Student: The target is a bacterial PTS EIIB type-3 domain-containing protein, and the starting design is an 85-residue minibinder.

Target: MRILFIMDITKEVGWYARIYYELADLKKEVEEYFSRSYNVSTDPTKVALADLVVLPEIVEPFFQEKKNKHVLVVPTTFFLTKDFDQIKKLIDLQTNDIS

Starting design: SLSLAEKVNLALADIKKKAEALDAKIKANKAAGKDEEEAKKLIKEADELEKEGKKAVENLDPKAKKHGEEVIKVNIFLLKRDTRQ

Structure prediction before any mutation:
């Protein structure tokens, strides 16, 4: 199961967000945590290779990829609080539905 | 017609300006040695700004309203986090 996290929050929606200076570190933490269970990427250019795309809710309106992708939308705050266990529970449920 | 993001950004334009002013107060409090009573006041201001933001998007179509509420929630969360740190 190849999972892509598209977590790039744009300045149009994150106008107070100092998160941009933290984004590279957050992507690294996501990759480290989820690589224990799945083949993961945070590189948005890899959509074609992904079996499941995971998005924070704030990013969803900017995701324009084809409807033939499985997409999981997660509350944005789960990424901001680094509640990866909750994100994993949602991913595990979704991957069971795909199978 | 306007995109979902454009509708929300227009509705929240005044909220964005007030949040930038609040961010300046947060930075000033940190530079001054982080007074805890000022931090509590700034948290209350962030809560009031969140309420104001929800009103600003309440009459948008359902998708725009939902997105606007998420934008408000995220930005207020970050303002509060920065106030407490």
């Amino acid at each position: 199961m190849r999972i892509l996290f598209i977590m790039d929050i744009t300045k149009e929606v994150g106008w107070y967000a100092r998160i941009y200076y933290e984004l590279a570190d957050l992507k690294k933490e996501v990759e480290e945590y989820f690589s224990r269970s799945y083949n993961v990427s945070t590189d948005p250019t890899k959509v074609a290779l992904a079996d499941l795309v995971v998005l924070p809710e704030i990013v969803e309106p900017f995701f324009q990829e084809k409807k033939n992708k499985h997409v999981l939308v997660v509350p944005t705050t789960f990424f901001l609080t680094k509640d990866f266990d909750q994100i994993k529970k949602l991913i595990d449920l979704q991957t069971n539905d795909i199978s | 017609s306007l995109s979902l993001a454009e509708k929300v950004n227009l509705a929240l334009a005044d909220i964005k300006k007030k949040a930038e002013a609040l961010d300046a107060k947060i930075k000033a409090n940190k530079a001054a040695g982080k007074d805890e009573e000022e931090a509590k006041k700034l948290i209350k201001e962030a809560d009031e700004l969140e309420k104001e933001g929800k009103k600003a998007v309440e009459n948008l179509d359902p998708k725009a309203k939902k997105h606007g509420e998420e934008v408000i929630k995220v930005n207020i969360f970050l303002l509060k986090r920065d106030t407490r740190q």

How does the binder sit?

Tutor: Every structure and outcome here is computed, not measured. The binder uses its first and third helices. Its Ile15, Lys16, Ala19 and Val71 gather around target Trp15, while its Asn75 hydrogen-bonds to the backbone of target Val13 and Trp15. Binder Val74 and Phe77 cover a patch including target Ile58, Thr76 and Leu80, and salt bridges reach target Arg18 and Glu22.

Student: What does L12Y do in the first helix?

Tutor: It is computed to be neutral. Binder Leu12 only grazes target Trp15, whereas tyrosine rests against it. The extra aromatic contact brings no clear gain, so the start remains the working design.

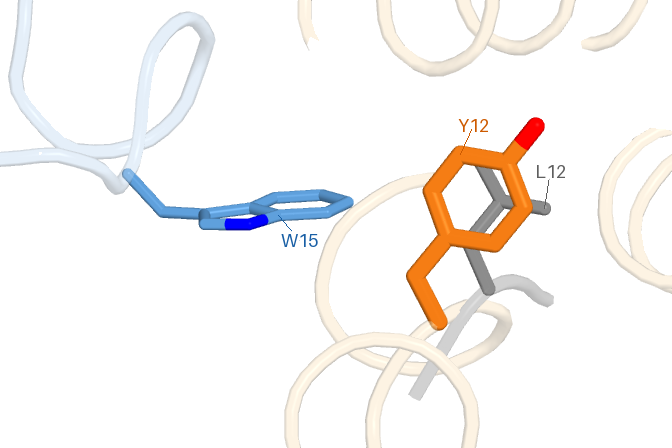
L12Y beside target Trp15, with the old side chain gray, the new one orange and target residues blue. Throughout, dashed lines are the polar contacts of just the one model drawn; a bond that most other predictions lack is treated as absent in the text.

Student: And R81K, in the third helix?

Tutor: This mutant is also computed to be neutral, and is not kept. Binder Arg81 forms a salt bridge with target Glu22. Lysine retains the charge but finds no lasting partner, while binder Asn9 gains contact with target Glu12.

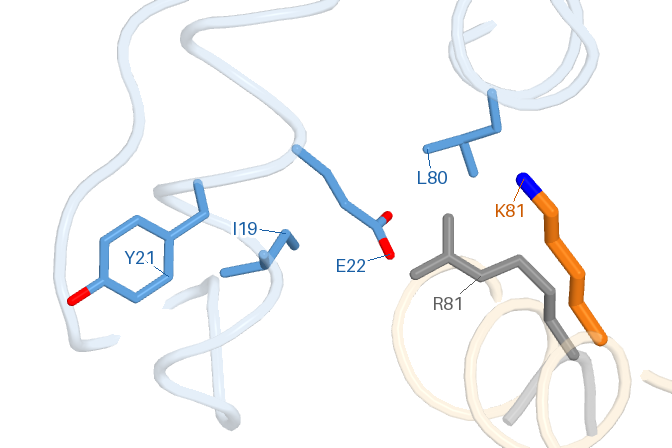
R81K with target Ile19, Tyr21, Glu22 and Leu80.

Student: What if the charge goes altogether, with R81I?

Tutor: Again the prediction hardly moves, so arginine stays. Isoleucine gives up the bridge and just brushes target Arg18. Both mutants suggest that this bridge adds little, perhaps because water competes for exposed charges.

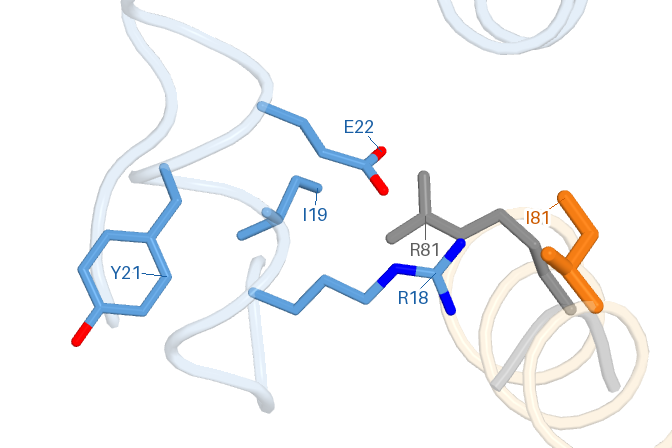
R81I with target Arg18, Ile19, Tyr21 and Glu22.

Student: How about K16Y, K27Y and N75D together?

Tutor: The combination is computed to be unfavorable. Binder position 16 still touches target Trp15, and position 27 no longer holds a positive charge near target Arg18. But Asp75 loses the asparagine's backbone hydrogen bonds, and binder Val71 leaves Trp15. Aspartate lacks the amide's hydrogen donor, which may matter, though no substitution is isolated.

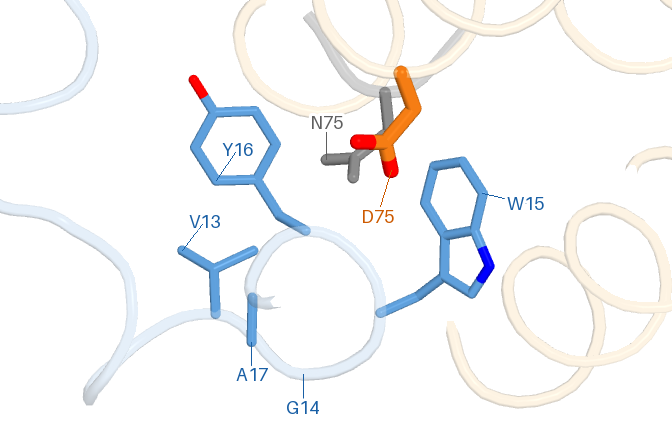
N75D with target Val13, Gly14, Trp15, Tyr16 and Ala17.

Student: What about K16T, E70D and V71K?

Tutor: This set, too, is computed to be unfavorable. Binder Thr16 and Lys71 keep contact with target Trp15, and Lys71 adds a hydrogen bond to the target's Glu12 backbone. The shorter Asp70 loses the glutamate's packing and its hydrogen bond to target Thr76, yet stays near negative target Glu57. That looks a poor trade, but the blame may be shared.

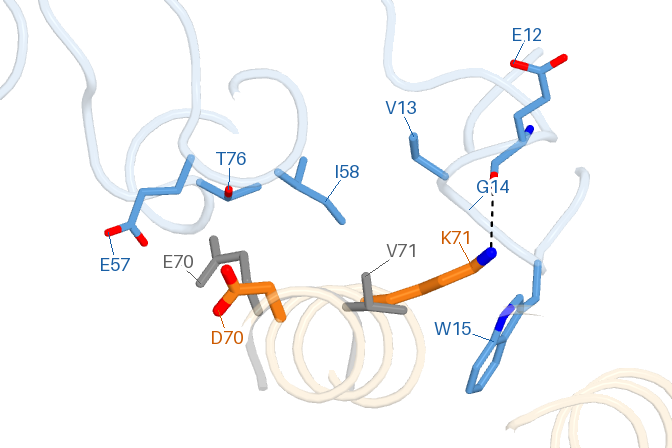
V71K and E70D with target Glu12, Val13, Trp15, Glu57, Ile58 and Thr76.

Student: What happens with E38I, in the second helix?

Tutor: It is computed to be strongly favorable and becomes the working design. Neither side chain has a steady hold on the target. Elsewhere, binder Asn75 gains a backbone hydrogen bond to target Tyr16, and binder Asp82 nears the like-charged target Glu22. These changes hardly explain the gain; the effect may lie within the binder's fold.

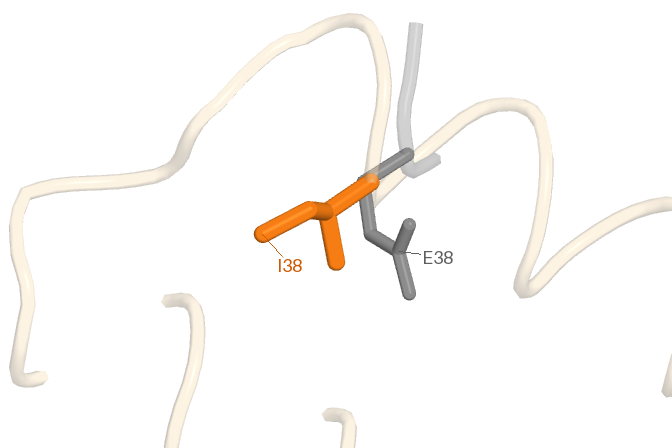
E38I, with no target residue close enough to draw.

Student: And K16Y alone on that design?

Tutor: The result is computed to be strongly unfavorable. Binder Lys16 lies against target Trp15 and hydrogen-bonds to the target's Lys11 backbone. Tyrosine touches target Gly14 instead, the binder shifts, and its Leu12 and Ile15 lose Trp15. The ring seems to fit poorly in this arrangement.

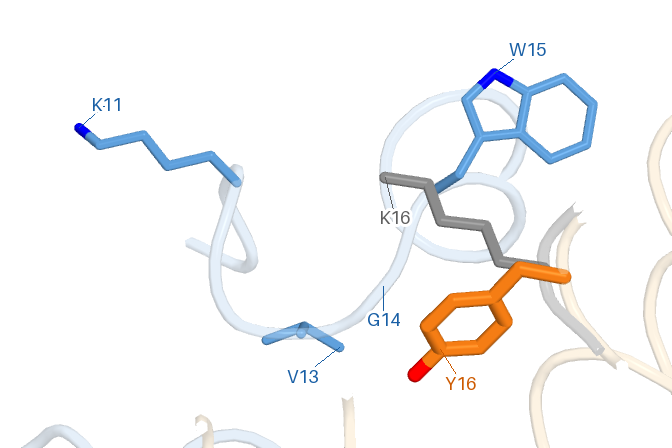
K16Y with target Lys11, Val13, Gly14 and Trp15.

Student: What does N75G do?

Tutor: It is computed to be unfavorable. With no side chain, glycine loses the asparagine's hydrogen bonds and packing, and only skims target Tyr16. Binder Lys66 also loses a salt bridge to target Glu57. Asn75 appears to help anchor this pose.

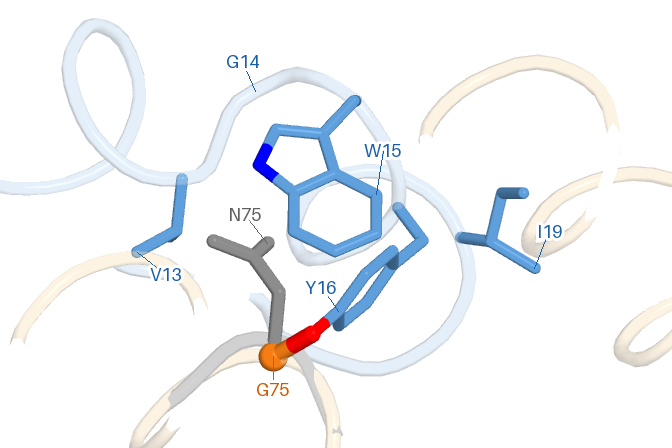
N75G with target Val13, Gly14, Trp15, Tyr16 and Ile19.

Student: How does I15E fare?

Tutor: By a wide margin, it is computed to be unfavorable. Glutamate touches target Trp15 as isoleucine does, but the pose moves and binder Asn75 loses its bonds to the target's Val13 and Trp15 backbone. A charge probably suits that largely nonpolar ring less well.

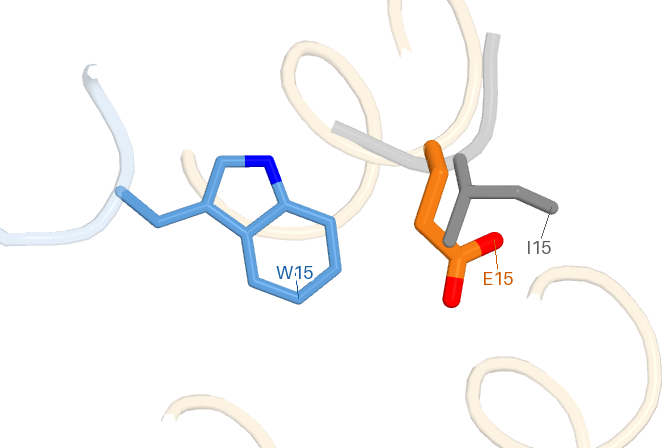
I15E beside target Trp15.

Student: What about K73Q, N75D and R81A?

Tutor: Together they are computed to be strongly unfavorable. In the working design, these binder positions meet target Thr77, the stretch around Trp15, and Glu22, respectively. The mutant has no reliable predicted placement, so its contacts cannot be read. N75D is suspect, since other Arg81 replacements are tolerated, but it is not isolated.

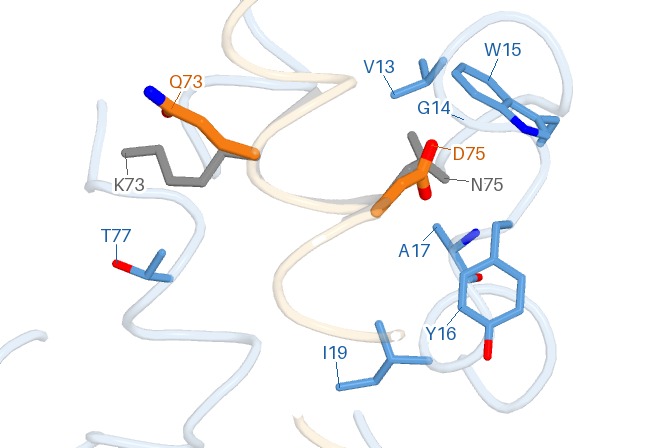
N75D and K73Q with target Val13, Trp15, Tyr16, Ile19 and Thr77.

Student: And L4V, K66P and F77L?

Tutor: This trio is computed to be very unfavorable, again with an uncertain pose. The original residues touch target Pro61, bridge to target Glu57, and cover target Leu80 and Thr81, respectively. Proline could disrupt the third helix, and the smaller side chains could pack less well, but these effects cannot be separated.

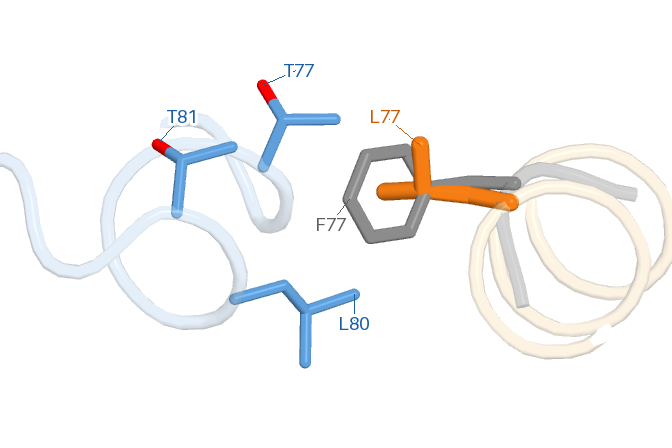
F77L with target Thr77, Leu80 and Thr81.

Student: What comes of E70Y?

Tutor: It is computed to be strongly unfavorable. Despite the nearby negative charge of target Glu57, binder Glu70 packs against target Ile58 and hydrogen-bonds to target Thr76. Tyrosine leaves no trustworthy pose. Together with the earlier aspartate mutant, this suggests that glutamate's reach and hydrogen bonding suit the spot.

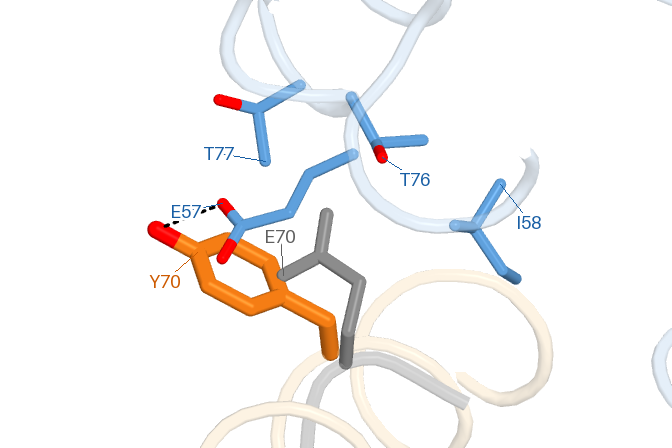
E70Y with target Glu57, Ile58, Thr76 and Thr77.

Student: What about G53A, in the second helix?

Tutor: This substitution is computed to be favorable and joins E38I in the working design. Neither residue contacts the target steadily, but alanine generally stabilizes helices better than glycine, which may help. The pose shifts: binder Ala5 reaches target Tyr16, binder Asn9 bonds to the target's Val13 and Trp15 backbone, and binder Asp23 loses its bridge to target Arg18.

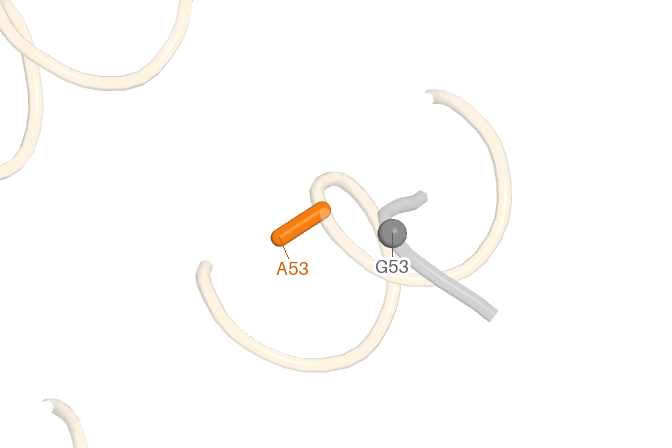
G53A, with no target residue near enough to show.

Student: How does F77Y compare?

Tutor: It is computed to be strongly unfavorable. Both rings lie on target Leu80 and Thr81, although binder His67 loses target Ile58. The added hydroxyl may be unwelcome, but the contacts do not explain so large a drop.

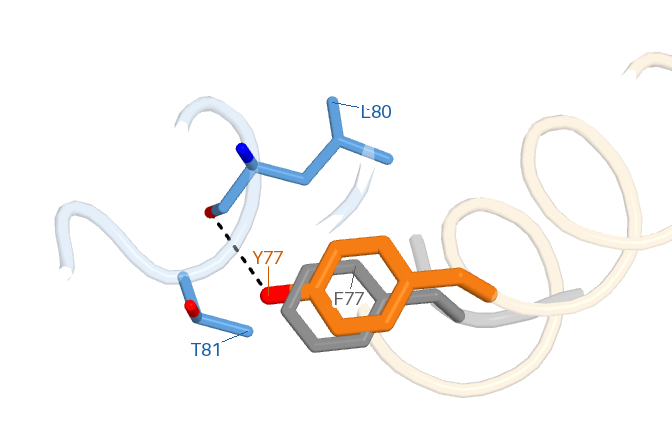
F77Y with target Leu80 and Thr81.

Student: And N75G in this newer pose?

Tutor: Here it is computed to be strongly unfavorable. Glycine gives up the packing on target Trp15 and the hydrogen bond to its backbone. Binder Leu78 gains target Tyr16, but binder Ala5 loses it and Asn9 loses its backbone bonds, so the damage seems to spread to the first helix.

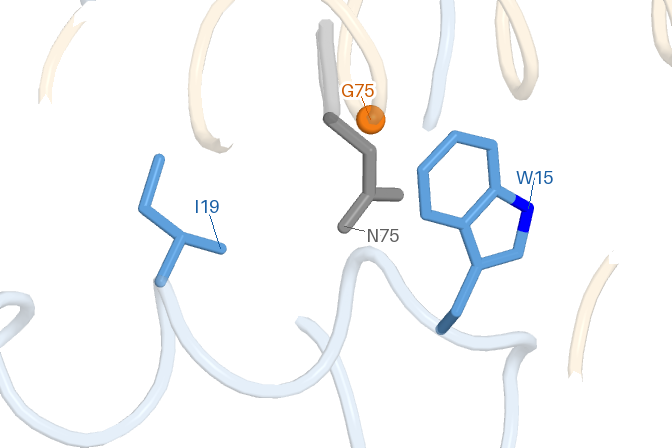
N75G with target Trp15 and Ile19.

Student: What if A5P and E20D accompany N75G?

Tutor: That mutant is computed to be very unfavorable as well. The binder shifts, and its Pro5 meets target Phe62 in place of Tyr16. Binder position 20 makes no lasting contact either way, and Gly75 only brushes the target. Binder Asn9 swaps its hydrogen bonds for one to the target's Glu12 backbone.

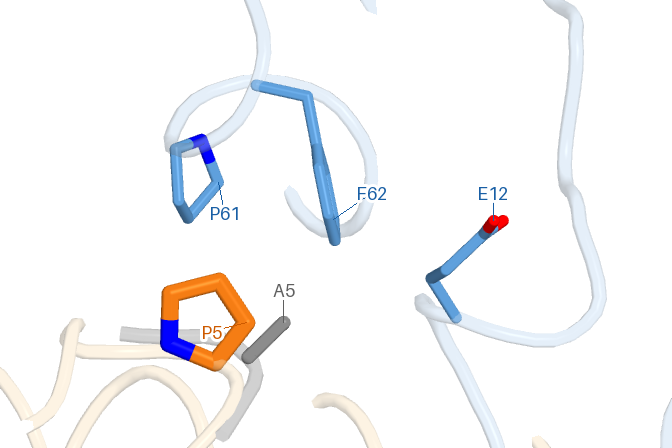
A5P with target Glu12, Pro61 and Phe62, the old binder laid onto the new pose.

Student: What does K16Y alone do now that Ala53 is present?

Tutor: Once more it is computed to be strongly unfavorable. Lysine touches target Gly14 and Trp15, but tyrosine keeps only Trp15. Binder Ala5 and Asn9 lose target Tyr16, suggesting that the ring unsettles the first helix.

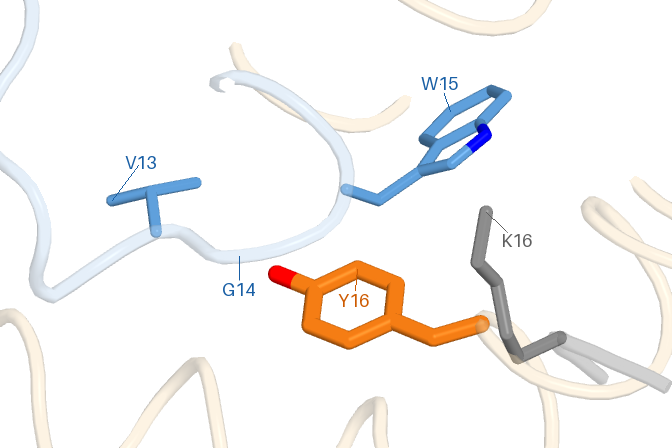
K16Y with target Val13, Gly14 and Trp15.

Student: And A5P, K16Y and N75G together?

Tutor: The combination is computed to be favorable, and all three enter the working design. Binder Pro5 nestles among target Thr10, Glu12, Tyr16 and Phe62. Binder Tyr16 packs against target Gly14 and Trp15 and hydrogen-bonds to the Trp15 backbone, a bond that binder Asn9 and Gly75 do not keep. Binder Ile72 and Ile76 now reach Trp15.

Removing the asparagine may make room for this new packing. Since K16Y and N75G each lose ground alone, the substitutions seem to depend on one another, and none earns the credit by itself.

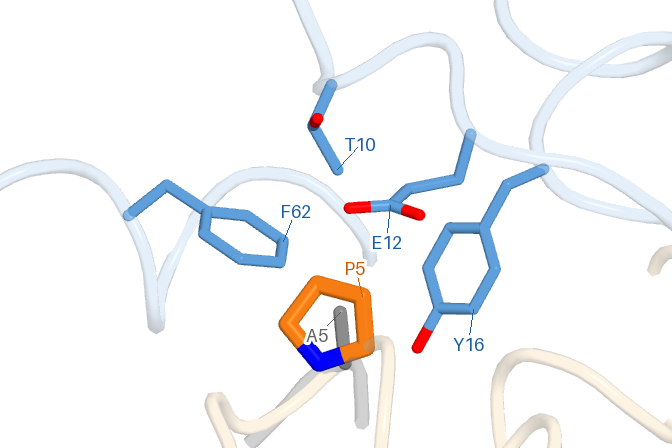
A5P with target Thr10, Glu12, Tyr16 and Phe62.

Student: What does I76K do to that design?

Tutor: It is computed to be strongly unfavorable. Lysine abandons the isoleucine's contact with target Trp15, and binder Pro5 loses target Thr10, Glu12 and Tyr16. New polar contacts from binder Asp23 and Glu70 apparently cannot replace that packing.

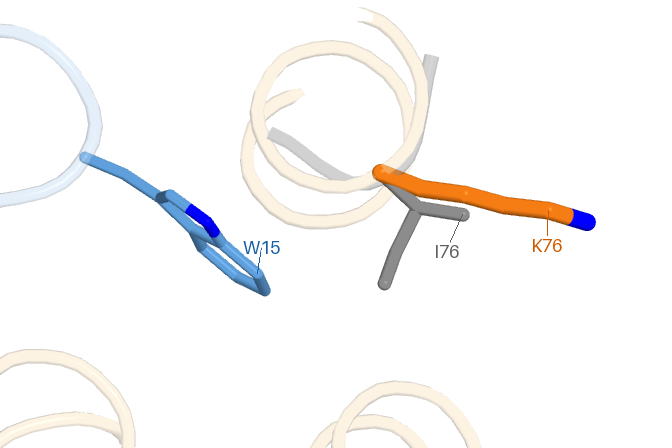
I76K beside target Trp15.

Student: Which design comes out best overall?

Tutor: The one carrying A5P, K16Y, E38I, G53A and N75G. It is computed to be far more favorable than the start, with a confidently predicted interface.

Final design: SLSLPEKVNLALADIYKKAEALDAKIKANKAAGKDEEIAKKLIKEADELEKEAKKAVENLDPKAKKHGEEVIKVGIFLLKRDTRQ

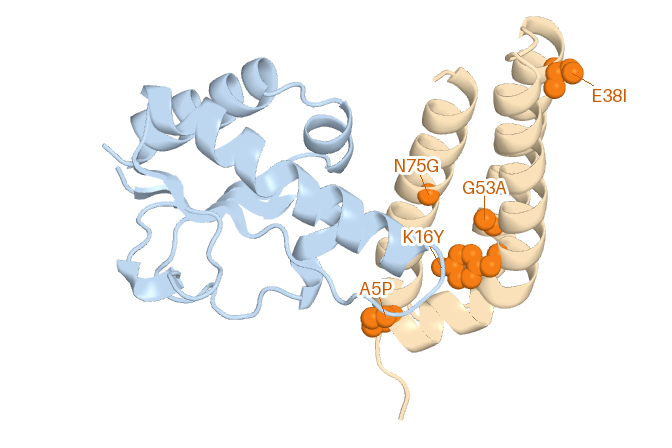
The final complex, with the target pale blue, the binder pale orange and side chains that differ from the start as orange spheres.

Student: So what does this target want from a binder?

Tutor: The predictions favor a mostly nonpolar cradle for target Trp15, formed by binder Leu12, Ile15, Tyr16, Ala19, Val71, Ile72 and Ile76. Beside it, binder Pro5, Val8 and His67 meet target Tyr16, while binder Asn9 and Tyr16 hydrogen-bond to the target's backbone. They favor glutamate at binder position 70, reaching target Thr76, and phenylalanine at 77, over target Leu80 and Thr81. Binder position 81 looks tolerant, while Ile38 and Ala53 help from outside the interface.

They disfavor glutamate at binder position 15, lysine at 76, and tyrosine at 70 or 77. Tyrosine at 16 and glycine at 75 are favored only together and alongside Pro5; otherwise, the predictions prefer lysine and asparagine there.